The surface this binder covers is a patchwork of strands, loops and a short helical stretch on a PQQ enzyme repeat protein from Planctomycetaceae, whose sequence here may be just one domain. The binder is an antibody Fv, numbered sequentially along each chain. All structures are models, and computation, not experiment, decides whether a change helps binding, hurts it or leaves it alone. Each round alters the incumbent, the best design so far.

Target: MSGGFLDDNAFSDQRPRRADSYQITDLLFLGFNSRVLAMDRDTGALIWSWKAPKGRSSYVAVLVDDEQLFVSIDGYTYCLDPFSGDQLWFNGLKGFGYGLPTLATAEQHTNSAGAAEMRAREQRRRNNSAQ

Starting design: VH: EVQLQQSGAELVKPGASVKLSCTASGFKQKDHTIHWVKQRPEQGLEWIGRILPKYGLTKYDPKFQGKATITADTSSNTAYLQLSSLTSEDTAVYYCARGIILDYWGQGTTLTVSS VL: DIVLTQSQKFMSTSVGDRVSVTCKASQNVELGLAWYQQKPGQSPKALIYSATYYLSGVPDRFTGSGSGTDFTLTISNVQSEDLAEYFCQQSDNQQQTFGGGTKLEIK

Predicted starting complex, target first:
């Protein structure tokens, strides 16, 4: 199998072929633009996508710990199944506002510095367009 | 070796209900997503829905809401598709498949709805 | 709701030919399409996922291409065992949709 027609770089023509079901360690998770995506970490193939039912933001924070995928977007919090992208629970955090979170479990945490800048840009756009 | 073994062909009357089964061997069904797909000769493949057996969490195509019920029994390594209020439109082959990219399929179960 | 349209229901070809099976989505498909082969009397078999990524054991003559709304499965050097129906499928946002299928006949 050759992938050369998709990429002029011929030394990458023999990409790994999919043989077995995915394990969590085979996936890379991305959060952005109101979505969470899973990719094959070895090939870059998109495996599943999840579009947040509530929350619209270019910034989406994700944290995978154990067999849970935690998501924060626009002040809303979700938990997804990392294998399928299916939503397991939702908490709107009513009354807590739109702050940019740092996600942490006992084992892991995220950094939100860049997200704070993107959120400020989105707020300025919203304020300008309200006129 | 990985197998999805489906229950045998069914001949049923209109208005009845039927429960089709899909038993996994060579893997634990609770660790995978299980899908059900309907096939009629002129209609192609139609996704009915799926279950996450670990959570009992289901999702259905809107066309099958109220028609189909997907369940799983993790102790028997078996997923089920129950179809209610059968009509001639339910005559089809029904497949179960596993995975997020549907990489493994059962052999299919033929359901015939005839008066 | 994403609708997948395979505009040609039947295609007839000869061994050694190159054929292309097309699939058009009613809106952008972010994950790309999967392609399935179903030989007579058999269950479907996955060939390609995410438009251009292959399952193990798929012959090199099968090639996936496309993005967005327009996708193609190309079979170069068609063989007699390629007699099958070919389906596209999408799975954005945990919803599954199949195309209507394209039956490939080999002379």

## Round 1

Problem: What happens with serine in place of heavy-chain Tyr55, tyrosine in place of heavy-chain Asp103, tryptophan in place of light-chain Tyr53 and serine in place of light-chain Leu55?

Solution: The variant scores far below the incumbent and cannot be placed reliably. Heavy-chain Tyr55 had rested on target Asp81 and Leu88, while light-chain Tyr53 lay against target Thr43 and Ala45, hydrogen-bonding to the former's backbone. The other two barely reached the target. Losing the tyrosines may matter most, but neither change is isolated.

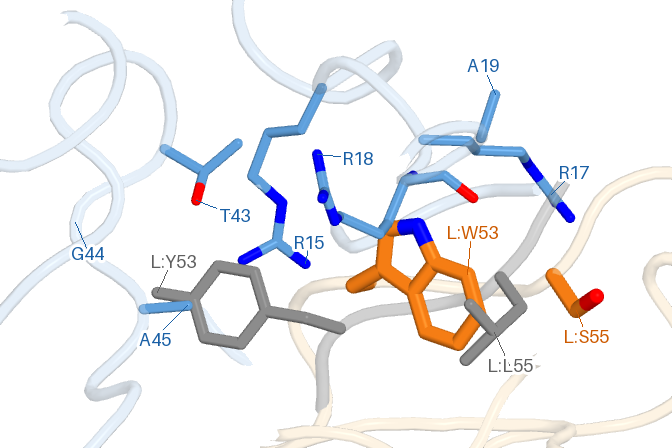
Tryptophan in place of light-chain Tyr53 and serine in place of light-chain Leu55, overlaid on the earlier pose near target Arg18, Thr43 and Ala45, with old side chains gray, new ones orange and target residues blue. Here and below, any dashes link polar atoms that lie close in one sampled model; the text follows the consensus of the predictions, so the two can differ.

## Round 2

Problem: How does the design fare with glutamine in place of light-chain Leu31 (CDR-L1) and serine in place of light-chain Asn93 (CDR-L3)?

Solution: The pair is predicted to weaken binding greatly, and no dependable pose emerges. The leucine had covered target Leu46 through Ser49, and the asparagine had hydrogen-bonded to target Ser49 and Lys51. Two holds on one strand are probably disturbed together.

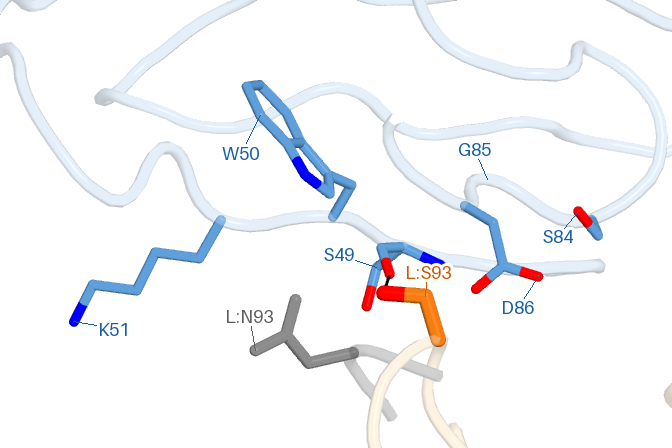
Serine in place of light-chain Asn93, beside target Ser49, Trp50 and Lys51.

## Round 3

Problem: What comes of valine in place of heavy-chain Leu57, with glutamine in place of light-chain Leu31, leucine in place of light-chain Gly32 and phenylalanine in place of light-chain Leu55?

Solution: The set is predicted to improve binding and becomes the incumbent. Light-chain Gln31 only grazes target Leu46, but light-chain Leu32 takes over the packing on target Leu46 through Ser49, where glycine made no lasting contact. This handover of a hydrophobic side chain may explain why the glutamine is now tolerated, though credit stays shared. The valine and phenylalanine remain peripheral. Light-chain Glu30 loses its salt bridge to target Arg35, and heavy-chain Tyr55 leaves target Asp81.

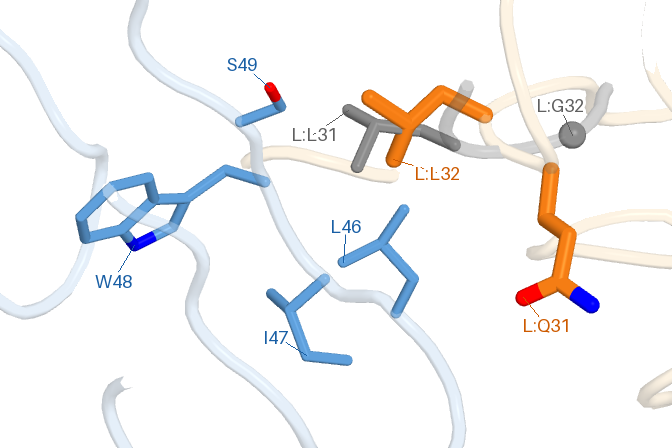
Glutamine in place of light-chain Leu31 and leucine in place of light-chain Gly32, along target Leu46 through Ser49.

## Round 4

Problem: What does phenylalanine in place of heavy-chain Leu52 do in CDR-H2?

Solution: It is predicted to be strongly deleterious. The leucine sat against target Asp81 and Asp86, whereas the ring meets target Asp81 and Phe83. Light-chain Leu32 loses its packing on target Ser49, light-chain Asn93 loses a backbone hydrogen bond there, and heavy-chain Asp31 nears the like-charged target Glu67. Despite some new contacts elsewhere, the bulkier ring seems to shift the binder unfavorably.

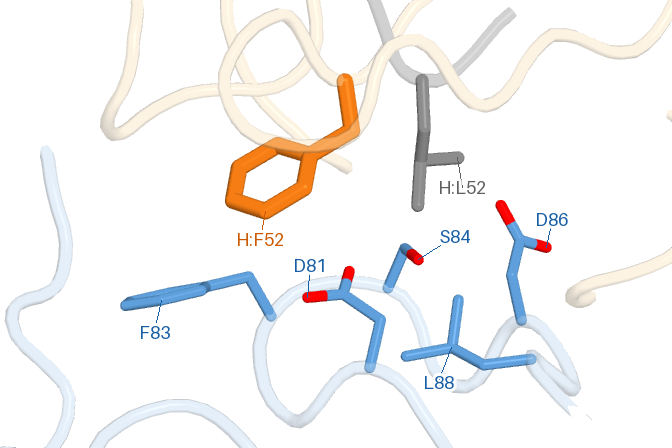
Phenylalanine in place of heavy-chain Leu52, near target Asp81, Phe83 and Asp86.

## Round 5

Problem: What follows from serine in place of light-chain Glu30 and aspartate in place of light-chain Asn93?

Solution: This design scores above the incumbent and replaces it. The serine, like the glutamate, only brushes target Leu46. The aspartate keeps a hydrogen bond to the backbone of target Lys51, now packs against that residue, and bonds to target Ser49 through its own backbone. Light-chain Asp92 also gains a hydrogen bond to that serine. An acid plausibly suits the nearby lysine, although neither change is tested alone.

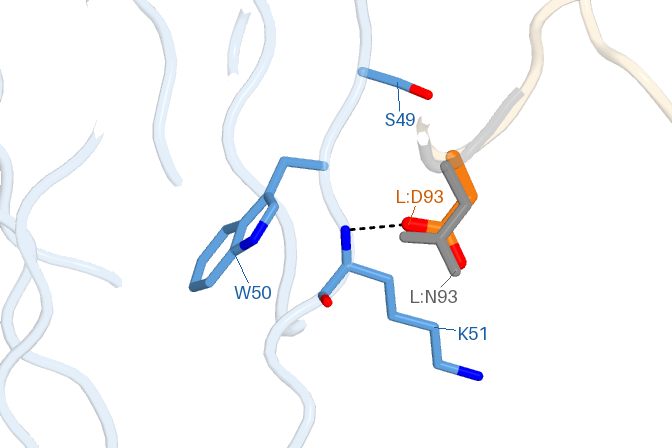
Aspartate in place of light-chain Asn93, beside target Ser49 through Lys51.

## Round 6

Problem: How do arginine in place of light-chain Leu32 and asparagine in place of light-chain Ser50 (CDR-L2) affect the design?

Solution: Together they are predicted to impair binding severely, leaving the pose uncertain. The leucine had lain on target Leu46, Trp48 and Ser49, and the serine had hydrogen-bonded to the backbone of target Leu46. Burying a charge on this largely hydrophobic stretch could be costly, as could lengthening the small hydrogen-bond partner.

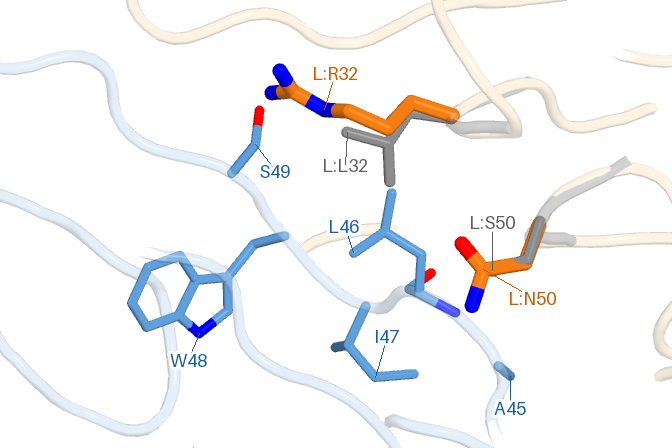
Arginine in place of light-chain Leu32 and asparagine in place of light-chain Ser50, overlaid on the earlier pose by target Ala45 through Ser49.

## Round 7

Problem: What is the effect of tryptophan in place of heavy-chain Leu52?

Solution: The result scores well below the incumbent. Tryptophan keeps the leucine's contact with target Asp81 and adds target Phe83, while light-chain Gln31 settles against target Leu46. These gains do not explain the drop, but the parallel with phenylalanine suggests that large rings fit poorly here.

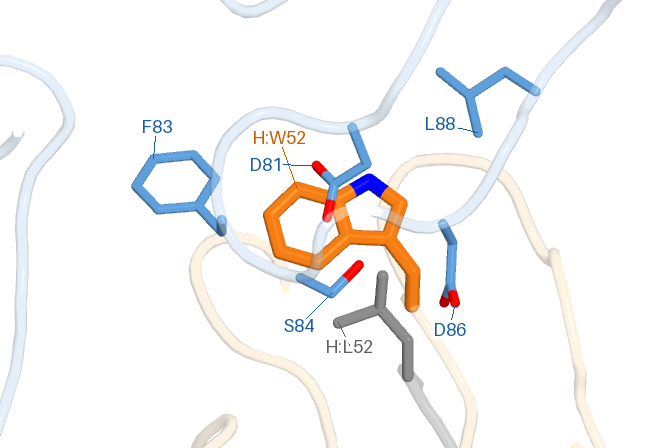
Tryptophan in place of heavy-chain Leu52, near target Asp81 and Phe83.

## Round 8

Problem: What happens with glutamine in place of heavy-chain Asp103 (CDR-H3) and aspartate in place of light-chain Ser56 (CDR-L2)?

Solution: The pair is predicted to be roughly neutral and is not kept. Glutamine removes a like-charge encounter with target Asp20, but the new aspartate gives up the serine's hydrogen bond to target Asp8. Heavy-chain Val57 gains contact with target Asp86, and heavy-chain Lys54 loses its salt bridge to target Glu67. Gains and losses may cancel.

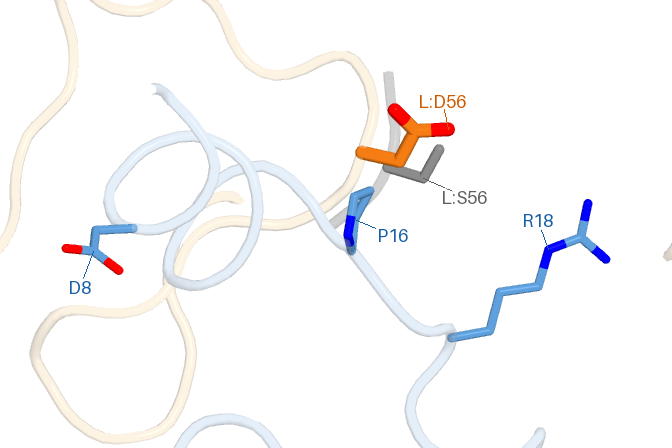
Aspartate in place of light-chain Ser56, near target Asp8, Pro16 and Arg18.

## Round 9

Problem: How does the design respond to lysine in place of heavy-chain Asp103 and glycine in place of light-chain Asp93?

Solution: Binding is predicted to weaken sharply. The lysine lies against target Asp20, ending the repulsion without forming a salt bridge. The glycine loses the aspartate's hydrogen bonds to target Ser49 and Lys51, and light-chain Gln94 slips off target Gly85. A looser CDR-L3 is the likelier cause.

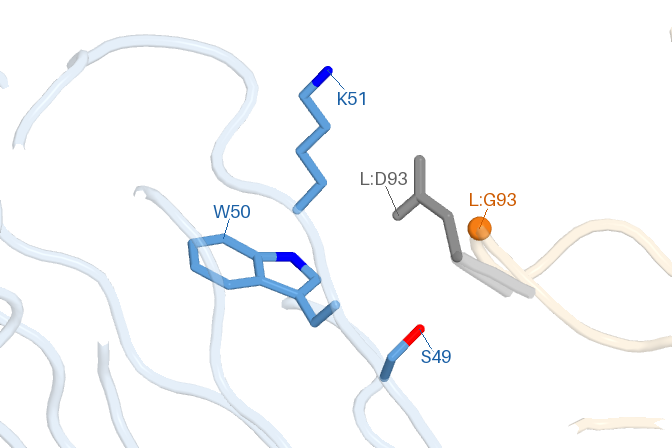
Glycine in place of light-chain Asp93, beside target Ser49 through Lys51.

## Round 10

Problem: What comes of histidine in place of heavy-chain Leu52 and asparagine in place of heavy-chain Tyr104?

Solution: The combination is predicted to be highly deleterious. Histidine trades packing on target Asp81 for a hydrogen bond, and asparagine loses the tyrosine's faint touch on target Asp20. The contacts leave so large a drop unexplained, though histidine is another ring where rings have fared badly.

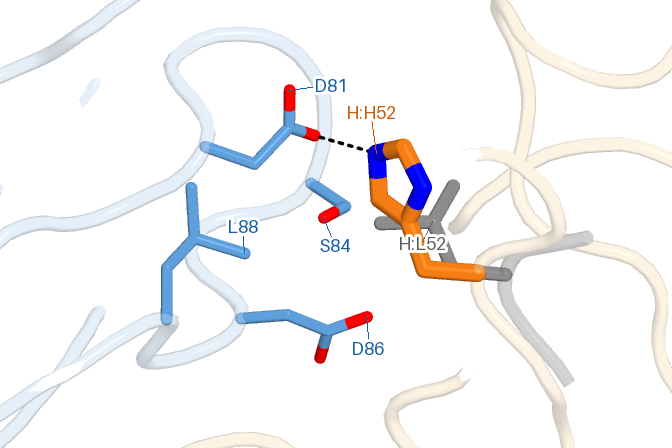
Histidine in place of heavy-chain Leu52, near target Asp81 and Asp86.

## Round 11

Problem: What about proline in place of heavy-chain Leu52 and glutamate in place of light-chain Leu32?

Solution: This variant falls far below the incumbent, with no trustworthy pose. One leucine had packed on target Asp81, the other on target Leu46, Trp48 and Ser49. Proline may distort CDR-H2, and glutamate brings a charge to a mostly nonpolar patch. Either could be responsible.

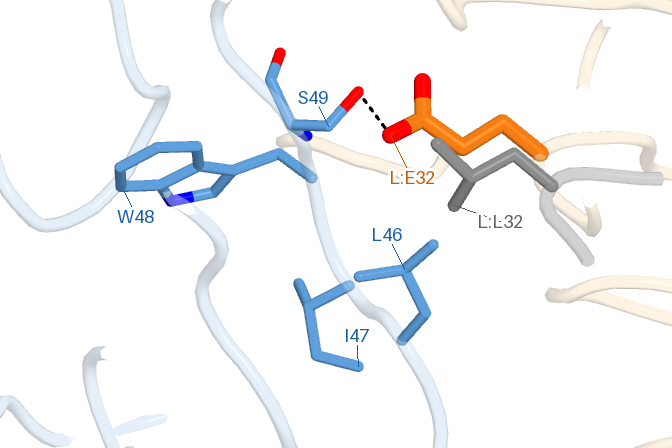
Glutamate in place of light-chain Leu32, facing target Leu46 through Ser49.

## Round 12

Problem: What does phenylalanine in place of light-chain Asp92 do in CDR-L3?

Solution: It is predicted to strengthen binding and is carried forward. The aspartate's hydrogen bond to target Ser49 gives way to packing on target Arg35, whose flat, charged tip suits an aromatic neighbor. Light-chain Asp93 now forms a salt bridge with that arginine and gains a hydrogen bond to target Ser49, while releasing the backbone of target Lys51. This single change probably helps both directly and by repositioning its neighbor.

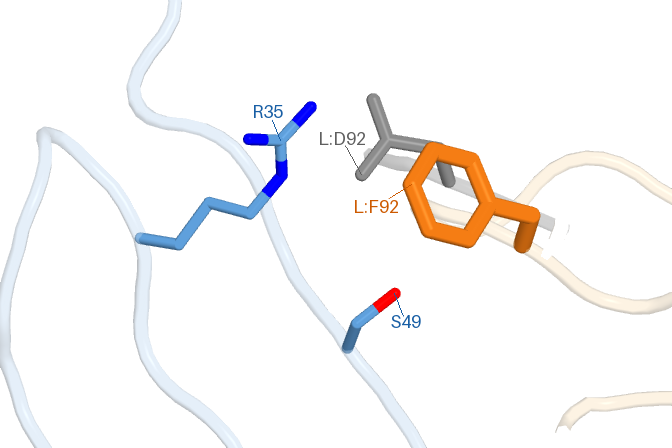
Phenylalanine in place of light-chain Asp92, near target Arg35 and Ser49.

## Round 13

Problem: How does the light chain fare with phenylalanine in place of Ser50, asparagine in place of Tyr54, serine in place of Asp93 and threonine in place of Gln94?

Solution: The set is predicted to impair binding greatly and yields no reliable pose. Light-chain Ser50 had bonded to target Leu46, light-chain Asp93 to target Arg35 and Ser49, and light-chain Gln94 to the backbones of target Ser49 and Ser84. The tyrosine only skimmed target Gln14. Much of the polar network is altered at once, so blame cannot be divided.

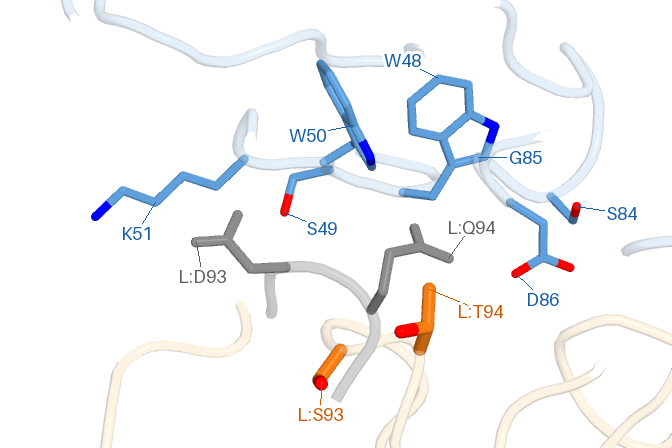
Threonine in place of light-chain Gln94 and serine in place of light-chain Asp93, near target Ser49, Lys51 and Ser84.

## Round 14

Problem: What follows from aspartate in place of heavy-chain Tyr104?

Solution: It scores about level with the incumbent, which stays. Neither side chain holds a steady contact with the target. Light-chain Tyr49 gains packing on target Ile47, and heavy-chain Lys54 again loses target Glu67. Tolerance here suggests that histidine was the costlier change in round 10.

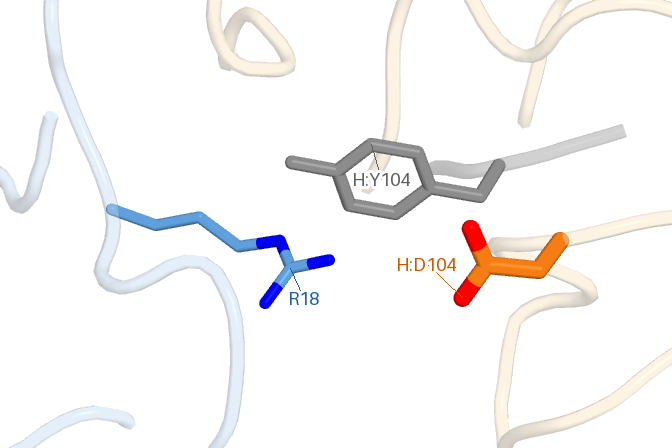
Aspartate in place of heavy-chain Tyr104, shown with target Arg18.

## Round 15

Problem: What happens with glutamine in place of heavy-chain Gly99, glutamate in place of heavy-chain Ile101, glutamate in place of light-chain Tyr53 and glutamine in place of light-chain Asp93?

Solution: The four are predicted to be very deleterious, and the binder's position becomes uncertain. The heavy-chain pair had little or no target contact. Light-chain Tyr53, however, had packed on target Gln14, Thr43 and Ala45, and light-chain Asp93 had paired with target Arg35. Removing that ring and that charge is a plausible cause.

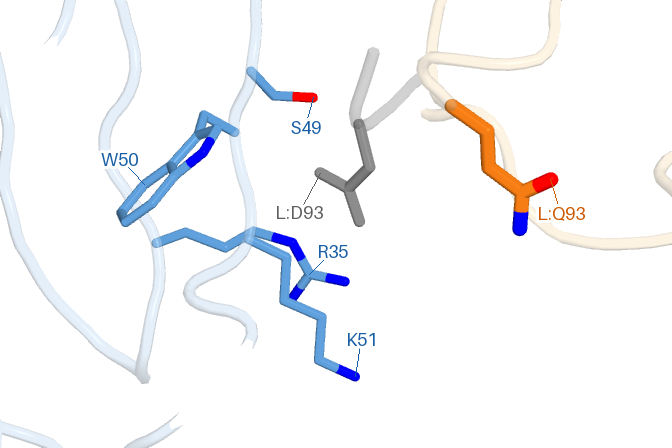
Glutamine in place of light-chain Asp93, overlaid on the earlier pose near target Arg35, Ser49 and Lys51.

## Round 16

Problem: What comes of phenylalanine in place of heavy-chain Tyr104, leucine in place of light-chain Ser50, serine in place of light-chain Thr52 and threonine in place of light-chain Tyr54?

Solution: The design scores far below the incumbent. Lacking a hydroxyl, the leucine loses the hydrogen bond to target Leu46 and rests on target Pro16 instead. The other three new residues make no lasting contact. Light-chain Tyr53 leaves target Thr43 and light-chain Leu32 leaves target Ser49, so a displaced light chain may outweigh the new heavy-chain packing on target Asp86 and Leu88.

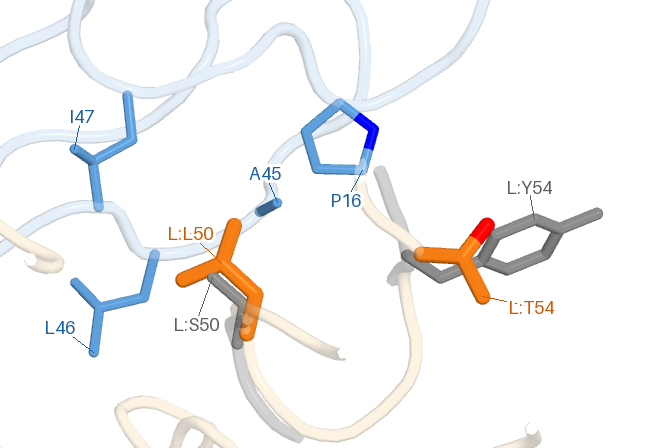
Threonine in place of light-chain Tyr54 and leucine in place of light-chain Ser50, with the old binder overlaid on the new pose near target Pro16 and Leu46.

## What the target favors

The best design carries the changes of rounds 3, 5 and 12. It scores far above the start, and its interface is modelled with confidence.

Final design: VH: EVQLQQSGAELVKPGASVKLSCTASGFKQKDHTIHWVKQRPEQGLEWIGRILPKYGVTKYDPKFQGKATITADTSSNTAYLQLSSLTSEDTAVYYCARGIILDYWGQGTTLTVSS VL: DIVLTQSQKFMSTSVGDRVSVTCKASQNVSQLLAWYQQKPGQSPKALIYSATYYFSGVPDRFTGSGSGTDFTLTISNVQSEDLAEYFCQQSFDQQQTFGGGTKLEIK

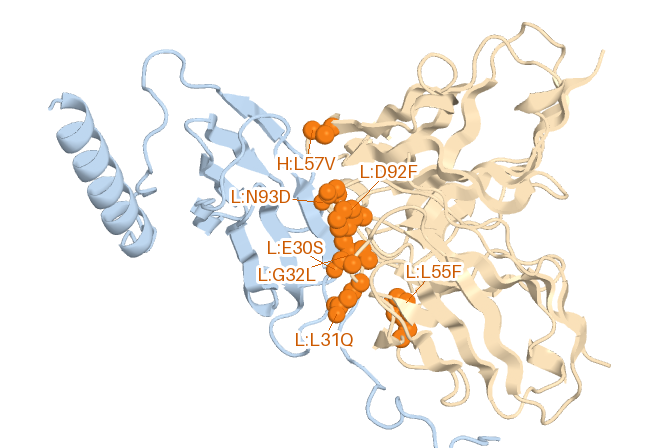
The final complex, with the target pale blue, the binder pale orange and side chains that differ from the start as orange spheres.

The predictions favor a light chain that grips target Leu46 through Lys51. That means a hydrophobic side chain such as Leu32 on the strand, a small hydroxyl at Ser50 for the backbone of target Leu46, and Gln94 bonding to target Ser49 and Ser84. Target Arg35 suits an aromatic and an acid side by side, light-chain Phe92 and Asp93, while light-chain Tyr53 covers target Thr43 and Ala45.

On the heavy chain, they favor aliphatic Leu52 against target Asp81. The final model also has heavy-chain Tyr55 on target Leu88 and heavy-chain Arg50 paired with target Asp86. The salt bridge from heavy-chain Lys54 to target Glu67 appears dispensable, and heavy-chain positions 103 and 104 seem to allow some variation.

The clearest thing to avoid is an aromatic ring at heavy-chain position 52. Charges at light-chain position 32, larger residues at light-chain position 50, and replacements for light-chain Tyr53 or Asp93 are also disfavored, though that evidence comes only from combined changes.